Q: What chemical problem does this site pose for an antibody?

A: The target, a DUF1059 domain-containing protein from the Terrabacteria group, mixes carboxylates and arginines with hydrophobic side chains across helices, strands and loops. A binder has to cover the nonpolar parts while leaving nearby charges paired or solvated. All structures and outcomes here are computed, so the verdicts reflect predictions rather than measured binding.

Q: The target sequence is MGMRAIDCECGRHLEAPDDEGLVRRVREHAERDHPEMGLGEEEARRMVAERGYSSTGDENVDPRAPSGA

The starting antibody Fv is VH: EVQLVESGGGVVQPGRSLRLSCAASGFSFSYYAMHWVRQAPGKGLEWVAVIWHDGSQKYYADSVKGRFTISRDNSKSTLYLQMNNLRAEDTAVYYCARQLLGFGPPKTRPHYFFAYWGQGTLVTVSS VL: QSVLTQPPSVSAAPGQKVTISCSGSSSNIGSNAVSWYQQLPGTAPKLLIYDNNRPSSGIPDRFSGSKSGTSATLGITGLQTGDEADYYCGTADGSTYTAVFGGGTKLTVL

Folding the sequences together gives this model.
């Protein structure tokens, strides 16, 4: 089943059935774990549109990422 | 609010060593790669080093390789720069910086956008 | 001898516009996103533009950025005397996981 996904450099994988849901997940994650970002809805939508990807549910965190857990 | 406070600067003779610290607060320090950037008096910015969030990877500018070591203690939310065999050209204000948090596919190029800077600490290497 | 080349200085009158160029190579600007920094006298740098053209938090829309090939440009319209500062471009070198800055451009508002 295809999901829309995006990874935070902190190591958190985020996914949802569509981009609207993914925007919500990104904002929830940022508010909870990165409140200093002050991430607005428009910026979250741009991140998802430009950097989101389609996932088959096979999520591996790349340990070479500069930021992230 | 995000705060970065550098310390440990001072006047030292060439060939000596100095250790800088950067105390971080207002964010989850262990989630972020951290950087050192320096600026010689009257000159431009020079990137010095980066350390991954978990300390697993460290990269350096060619000008400091083999002499400087970046490190971190996530339990103390503190970044360090050990500077050995100091030279006159290492004279600079040293800033610690935190990059913006990037989002994207699992394997991405580094996004070194420095949104948060400390006030800097001055290192003077003089005979 | 910065890796990224910027003009040493630019000037214009209040209310006018300027652009500041930043020239690099395929391994840095050509392959990586560009950021721009303002440094007011006696202060730490401040992020203006990230990811080529996105304003940082609180940055007015009269600051803009663009990238084409191995070159990037910072645009400032409606110049104010408070814009008098040094401006730096920056980017990664993904092949070495390092970062580089331009040599800086001093903006004088006359």
């Amino acid at each position: 089943m295809g999901m829309r996904a995006i990874d935070c450099e902190c190591g958190r994988h985020l996914e949802a059935p569509d981009d609207e849901g993914l925007v919500r997940r990104v904002r929830e994650h940022a508010e909870r774990d990165h409140p200093e970002m002050g991430l607005g809805e428009e910026e979250a939508r741009r991140m998802v549109a430009e950097r989101g990807y389609s996932s088959t549910g096979d999520e591996n965190v790349d340990p070479r990422a500069p930021s992230g857990a | 609010e995000v705060q970065l406070v550098e310390s440990g600067g001072g006047v030292v003779q060439p060939g000596r060593s100095l250790r800088l610290s950067c105390a971080a607060s207002g964010f989850s320090f262990s989630y972020y790669a951290m950087h050192w950037v320096r600026q010689a008096p009257g000159k431009g910015l020079e990137w010095v080093a980066v350390i991954w969030h978990d300390g697993s990877q460290k990269y350096y500018a060619d000008s400091v390789k083999g002499r400087f070591t970046i490190s971190r203690d996530n339990s103390k939310s503190t970044l360090y720069l050990q500077m050995n065999n100091l030279r006159a050209e290492d004279t600079a204000v040293y800033y610690c910086a935190r990059q913006l948090l990037g989002f994207g596919p699992p394997k991405t190029r580094p996004h070194y956008f420095f949104a948060y800077w400390g006030q800097g600490t001055l290192v003077t290497v003089s005979s | 001898q910065s890796v990224l080349t910027q003009p040493p200085s630019v000037s214009a009158a209040p209310g006018q516009k300027v652009t500041i160029s930043c020239s690099g190579s395929s391994s840095n600007i050509g392959s990586n996103a560009v950021s721009w920094y303002q440094q007011l006298p006696g202060t730490a740098p401040k992020l203006l533009i990230y990811d080529n053209n996105r304003p940082s938090s609180g940055i007015p829309d009269r600051f803009s950025g663009s990238k084409s090939g191995t070159s990037a440009t910072l645009g400032i319209t409606g110049l104010q005397t408070g814009d008098e500062a040094d401006y730096y471009c920056g980017t990664a070198d993904g092949s070495t996981y390092t970062a580089v800055f331009g040599g800086g451009t001093k903006l004088t508002v006359l």

How are the residues identified?

A: Numbering runs sequentially along each chain, and antibody residues are marked heavy or light. Each trial is compared with the parent sequence, the best design up to that point.

Q: What does heavy S28→L + heavy P110→E do?

A: Heavy S28 in CDR-H1 grazes target D33, and heavy P110 in CDR-H3 grazes target P66. The pair is predicted to be severely damaging, with no reliable pose. Such faint contacts do not explain the loss, and neither substitution can be singled out.

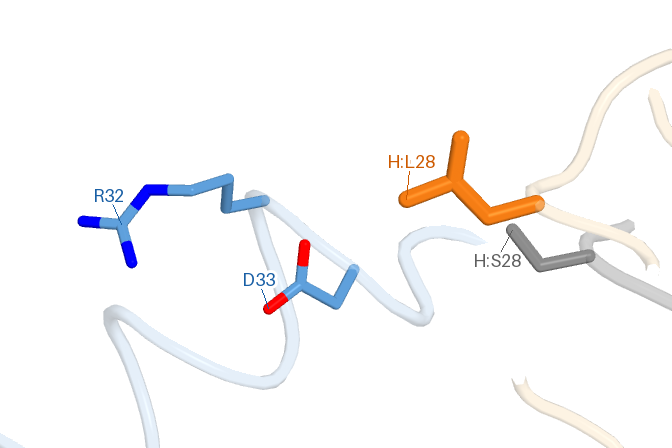
Heavy S28→L is shown by target R32 and D33, with the old side chain gray, the new one orange and the target blue. Throughout, dashed lines are the polar contacts of just the one model drawn; a bond that most other predictions lack is treated as absent in the text.

Q: And heavy L101→A?

A: This CDR-H3 leucine rests against target C8, E9, H34 and M37. Alanine brings a large predicted loss, and the complex cannot be placed with confidence. A methyl group probably leaves too much of that space empty.

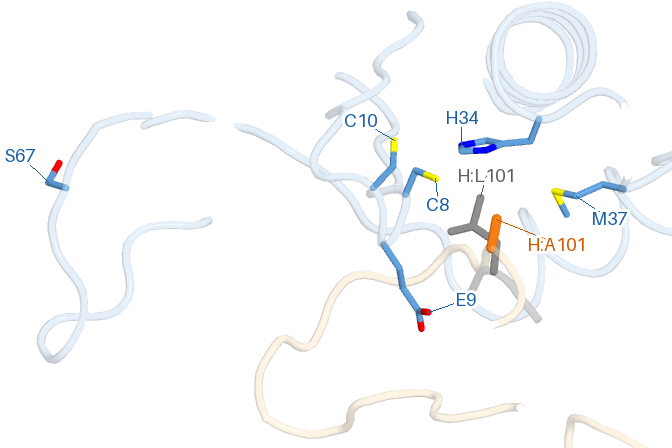
Heavy L101→A is shown among target C8, E9, H34 and M37.

Q: How does heavy P106→M + heavy K107→E fare?

A: In CDR-H3, heavy P106 lies against target D7 and Y53, while heavy K107 brushes target D62 and R64. The variant scores far below the parent, and its pose is uncertain. Either a looser backbone or the charge reversal could be responsible.

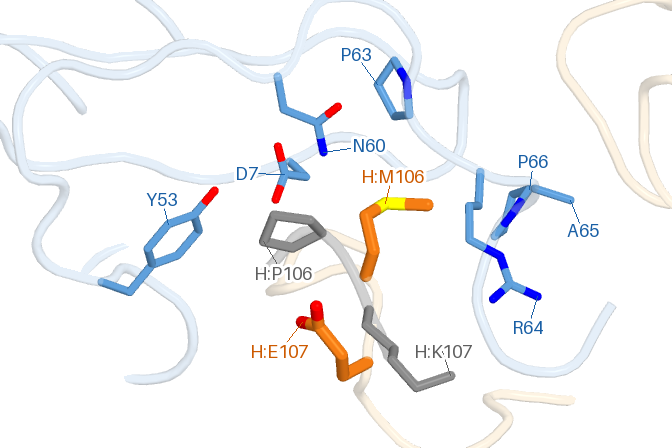
Heavy P106→M + heavy K107→E is shown near target D7, Y53 and R64.

Q: What about heavy P106→L alone?

A: Replacing the ring that meets target D7 and Y53 is predicted to be deleterious, again without a dependable pose. Leucine is also nonpolar, so proline's shape or backbone restraint seems to matter.

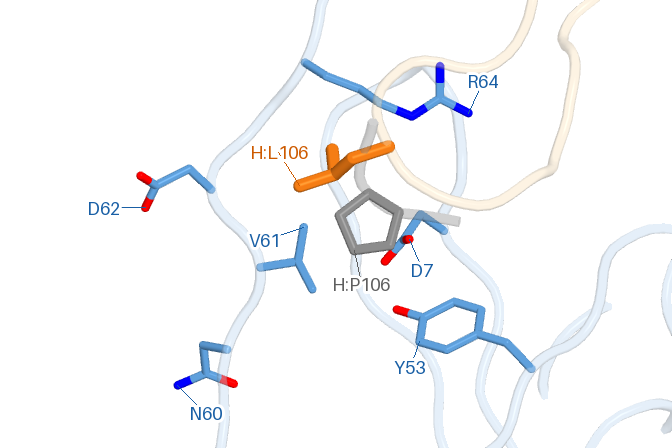
Heavy P106→L is shown beside target D7 and Y53.

Q: What comes of heavy G26→S + light D51→N?

A: Heavy G26 in CDR-H1 hardly reaches target E36. Light D51 in CDR-L2 forms a salt bridge with target R51, though it also sits near the like charge of target E50. The variant is inferior by the score and has no trustworthy pose. Neutralizing the aspartate may cost more attraction than it relieves repulsion, but the serine could also contribute.

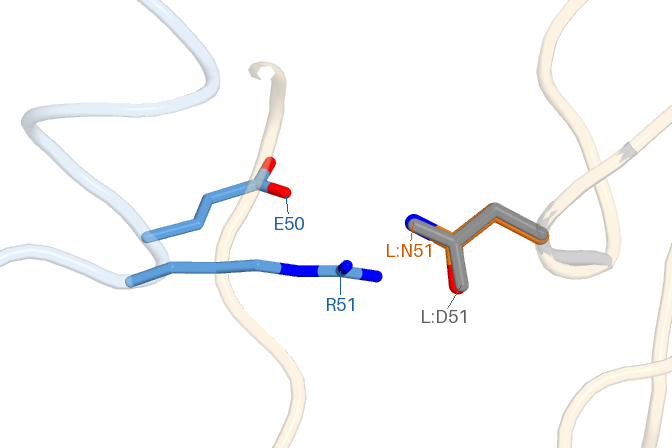
Light D51→N is overlaid on the parent's pose near target E50 and R51.

Q: And heavy F103→Q?

A: This CDR-H3 ring nestles among target I6, C8, V26, H29, M37 and M47. Glutamine is predicted to be highly damaging, and no convincing pose emerges. A polar amide is probably a poor filling for this largely hydrophobic pocket.

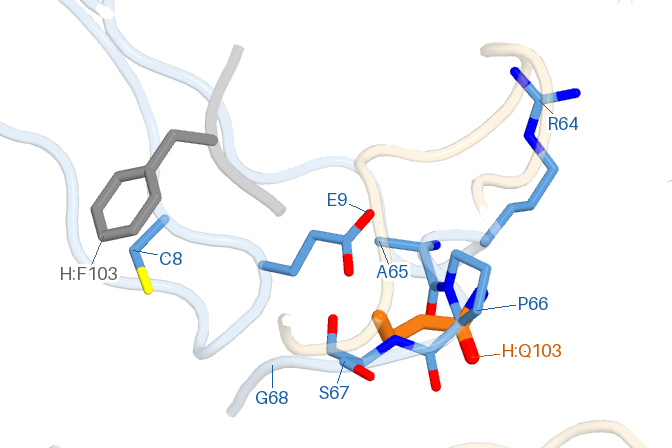
Heavy F103→Q is overlaid on the parent's pose near target C8 and E9.

Q: What happens with heavy G102→F?

A: This CDR-H3 glycine hydrogen-bonds to target E9 through its backbone. Phenylalanine is predicted to be advantageous and enters the parent sequence. The backbone bonds persist and the ring packs against target E9 and R51, although heavy H53 loses contact with target A69. The side chain likely covers surface that glycine leaves bare.

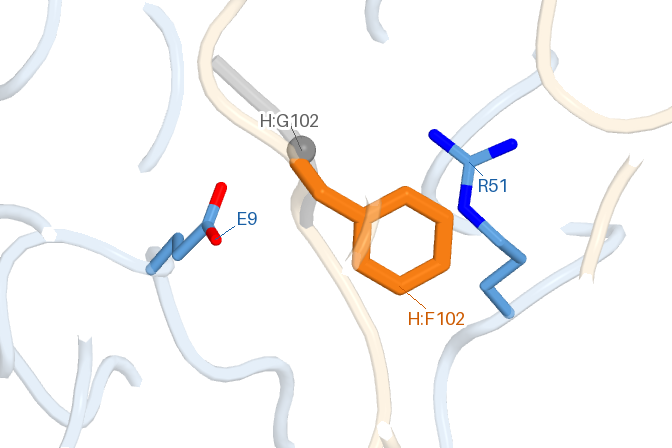
Heavy G102→F is shown with target E9 and R51.

Q: How about heavy Y31→L + heavy F102→R?

A: Heavy Y31 in CDR-H1 contacts target D33 and H34, and heavy F102 lies against target E9 and R51. The pair scores above the parent, and both are carried forward. Leucine keeps the tyrosine's contacts. Arginine retains the backbone bonds and packing with target E9, but approaches the like charge of target R51. It may suit the acidic surroundings, though the credit cannot be divided.

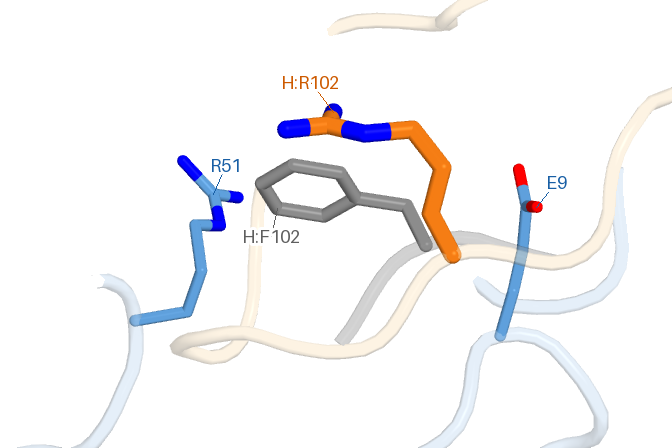
Heavy F102→R is shown with target E9 and R51.

Q: What does heavy P105→N do?

A: In the current parent, this CDR-H3 proline leans on target R51 and Y53. The result is a large predicted loss. Asparagine still touches target Y53 and hydrogen-bonds to the backbone of target R51, which apparently cannot make up for the ring's packing and rigidity.

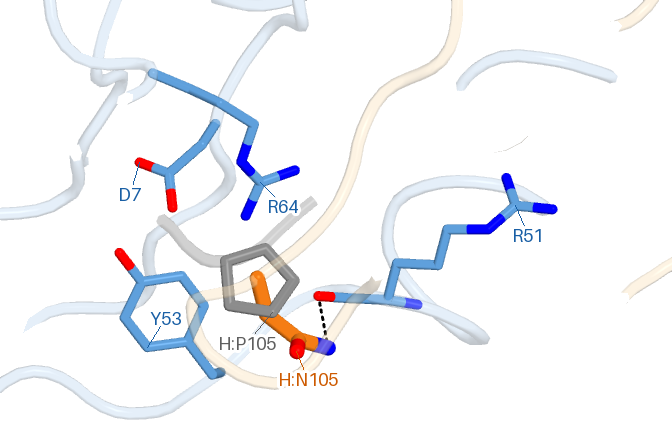
Heavy P105→N is shown near target R51 and Y53.

Q: And heavy Y32→H + heavy L100→R?

A: Heavy Y32 in CDR-H1 packs against target H34 and hydrogen-bonds to both it and target E36. Heavy L100 in CDR-H3 only skims target E9. The pair is predicted to be beneficial and joins the parent sequence. Histidine keeps the bond to target H34, and arginine forms a salt bridge with target E43. Light Y50 now bonds to target E43 too, while heavy R98 packs against target E36 and heavy Y116 bonds to its backbone. This wider polar network plausibly explains the gain, which belongs to the pair.

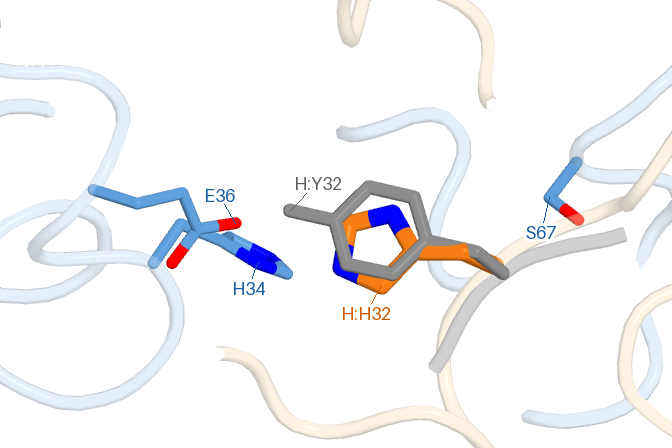
Heavy Y32→H is shown beside target H34 and E36.

Q: How does heavy L31→N + heavy Q99→N compare?

A: Heavy L31 rests on target H34, and heavy Q99 in CDR-H3 hydrogen-bonds to target E9. The variant scores below the parent. Heavy N31 bonds through its backbone to target S67, and heavy N99 to the backbone of target G68. Meanwhile heavy H32 loses its bond to target H34, and heavy R98 its packing on target E36. The new contacts with the target's tail seem a poor exchange.

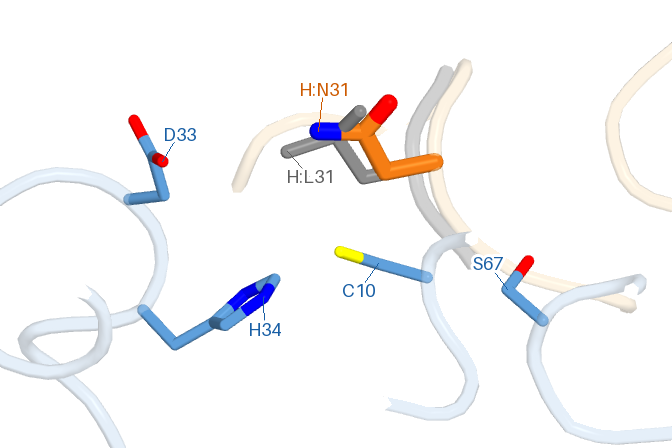
Heavy L31→N is shown near target H34 and S67.

Q: What about heavy S28→R + heavy R98→Y?

A: Heavy S28 grazes target D33, while heavy R98 in CDR-H3 packs and forms a salt bridge with target E36. The pair is far inferior by the score. Heavy R28 gains a salt bridge with target D33, and heavy Y98 hydrogen-bonds to target E36. However, the pose shifts, separating heavy Q99 from target E9 and light D51 from target R51. One new charge pair probably cannot offset these disruptions.

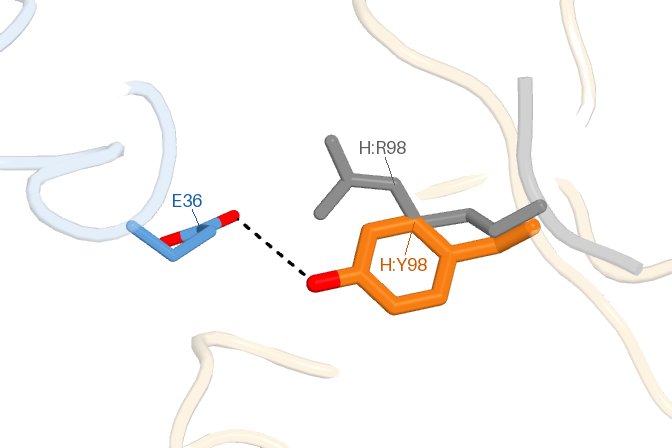
Heavy R98→Y is shown with target E36.

Q: And light Y50→I?

A: This framework tyrosine hydrogen-bonds to target E43. Isoleucine is predicted to be damaging and makes no lasting target contact. Heavy W52 gains contacts with target A65, but heavy Q99 loses its bond to target E9, and heavy R98 packing and the heavy Y116 bond at target E36 disappear. The tyrosine's hydroxyl may help steady the wider network.

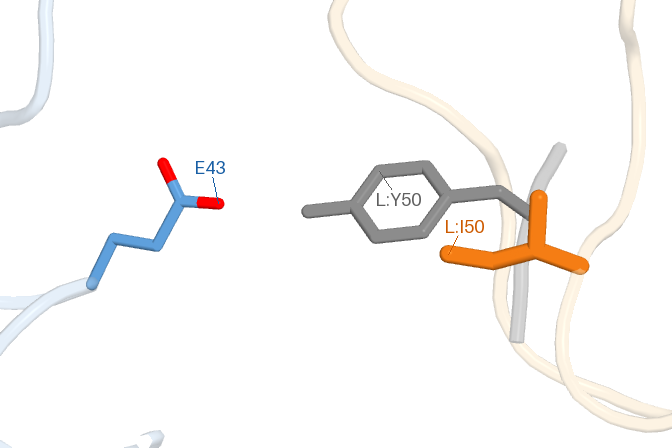
Light Y50→I is shown near target E43.

Q: What follows from heavy F27→L?

A: This CDR-H1 phenylalanine packs against target E36. Leucine scores far below it and scarcely reaches that glutamate, while heavy H32 trades its hydrogen bond to target H34 for simple packing. The ring may both cover the target and brace its own loop.

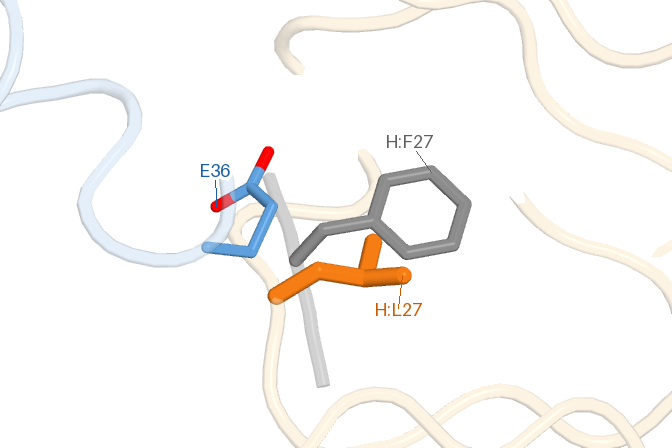
Heavy F27→L is shown beside target E36.

Q: How does heavy P106→N fare?

A: The proline still meets target D7 and Y53, and asparagine is predicted to be strongly deleterious. The binder adopts a different pose, where the new residue just brushes target E9. With polar and nonpolar replacements both losing, proline probably serves to shape the loop.

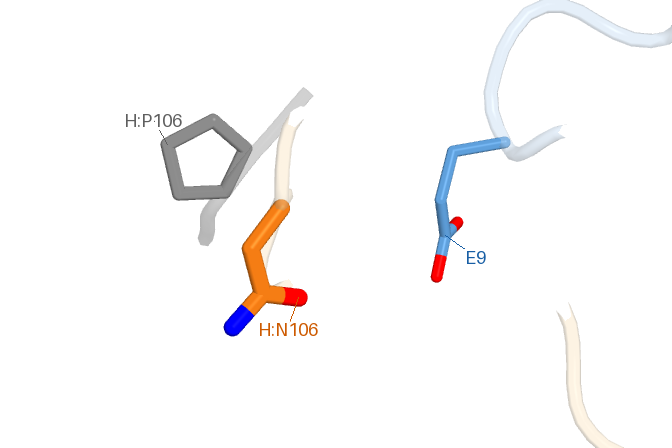
Heavy P106→N is shown near target E9, with the parent overlaid on the variant's pose.

Q: And heavy L31→I + heavy G104→H?

A: Heavy L31 touches target H34, and heavy G104 in CDR-H3 shares a backbone hydrogen bond with target D7. Together they give a large predicted loss. Both contacts survive, and histidine adds packing on target D7 and E9. Yet heavy F27 loses target E36, heavy H32 its bond to target H34, and heavy P105 its contact with target Y53. Added bulk or altered branching may distort the loops.

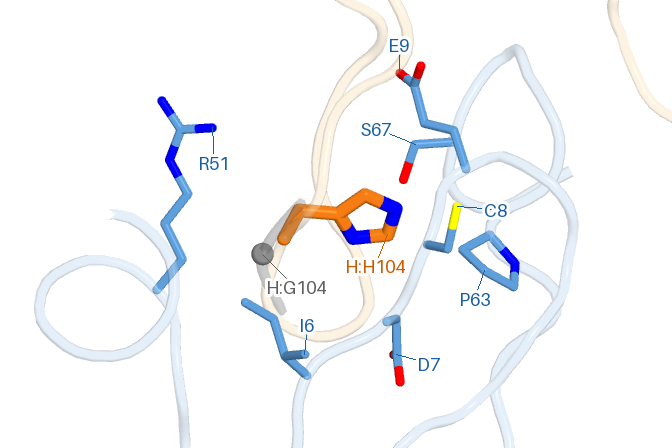
Heavy G104→H is shown with target D7 and E9.

Q: What does heavy L31→Y + heavy H32→Y do?

A: It restores the starting tyrosines where leucine packs on target H34 and histidine bonds to it. The variant scores far below the parent. Heavy Y31 contacts target D33 and H34, and heavy Y32 bonds to target H34 and E36. But heavy R98 packing and the heavy Y116 bond at target E36 vanish, as does the light Y50 bond to target E43. Heavy R100 is still present, so that network seems also to need at least one of the smaller residues.

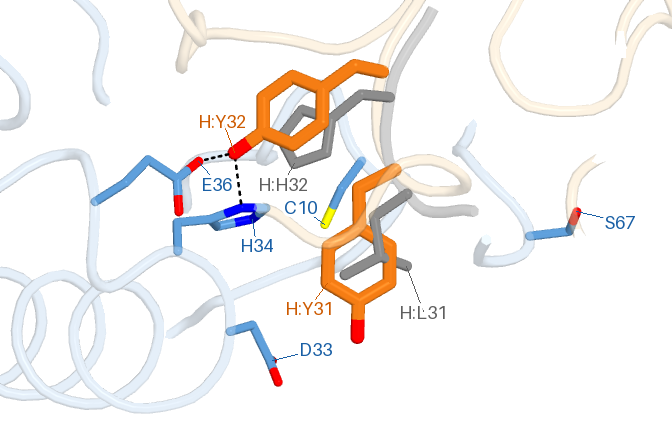
Heavy L31→Y + heavy H32→Y is shown near target D33, H34 and E36.

Q: What about heavy F27→R?

A: Replacing the ring that rests on target E36 is predicted to be deleterious. Arginine finds no stable target contact, although heavy Y116 now packs on that glutamate. As with leucine, the aromatic shape is probably missed, and an opposite charge does not guarantee a salt bridge.

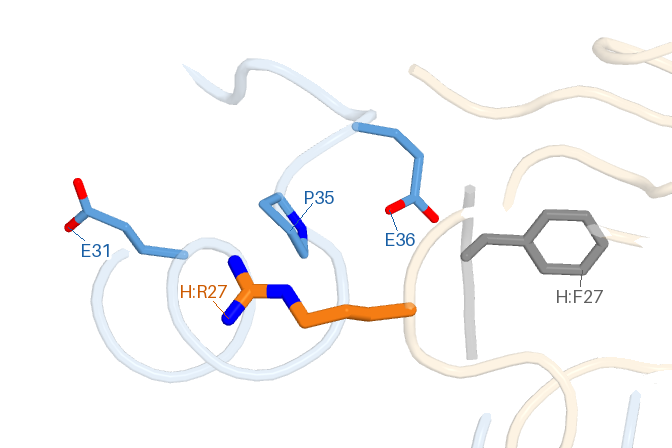
Heavy F27→R is shown near target E36.

Q: Which design is best overall?

A: The one carrying heavy Y31→L + heavy Y32→H + heavy L100→R + heavy G102→R scores far above the start, with a confidently predicted interface. Its sequence is VH: EVQLVESGGGVVQPGRSLRLSCAASGFSFSLHAMHWVRQAPGKGLEWVAVIWHDGSQKYYADSVKGRFTISRDNSKSTLYLQMNNLRAEDTAVYYCARQRLRFGPPKTRPHYFFAYWGQGTLVTVSS VL: QSVLTQPPSVSAAPGQKVTISCSGSSSNIGSNAVSWYQQLPGTAPKLLIYDNNRPSSGIPDRFSGSKSGTSATLGITGLQTGDEADYYCGTADGSTYTAVFGGGTKLTVL

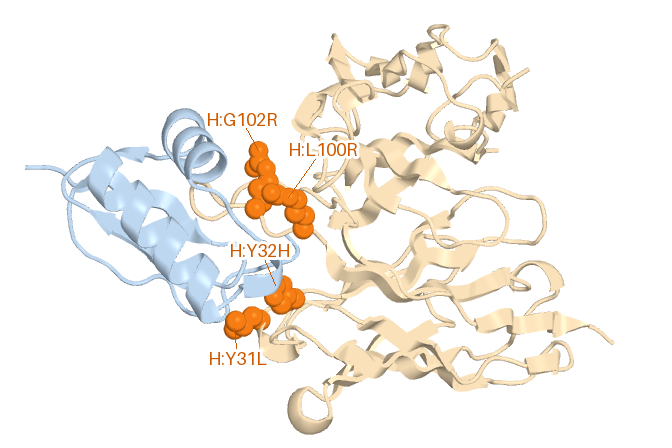
The final complex shows the target in pale blue, the binder in pale orange and the changed side chains as orange spheres.

Q: What does this target want from a binder?

A: The predictions favor a hydrophobic CDR-H3 core, with heavy F103 in the pocket and heavy L101 beside it. The backbones of heavy R102 and G104 pair with target E9 and D7, and heavy P105 and P106 rest on target Y53.

Around that core, they favor matched charges and hydrogen bonds: heavy R98 with target E36, heavy Q99 with target E9, heavy R100 and light Y50 with target E43, light D51 with target R51, and light R54 with target E50. CDR-H1 does best with aromatic heavy F27 on target E36 and the smaller heavy L31 and H32 pair against target H34.

They disfavor shrinking heavy L101, making heavy F103 polar, replacing heavy F27 or either of those prolines, and gaining a local contact at the expense of the surrounding network.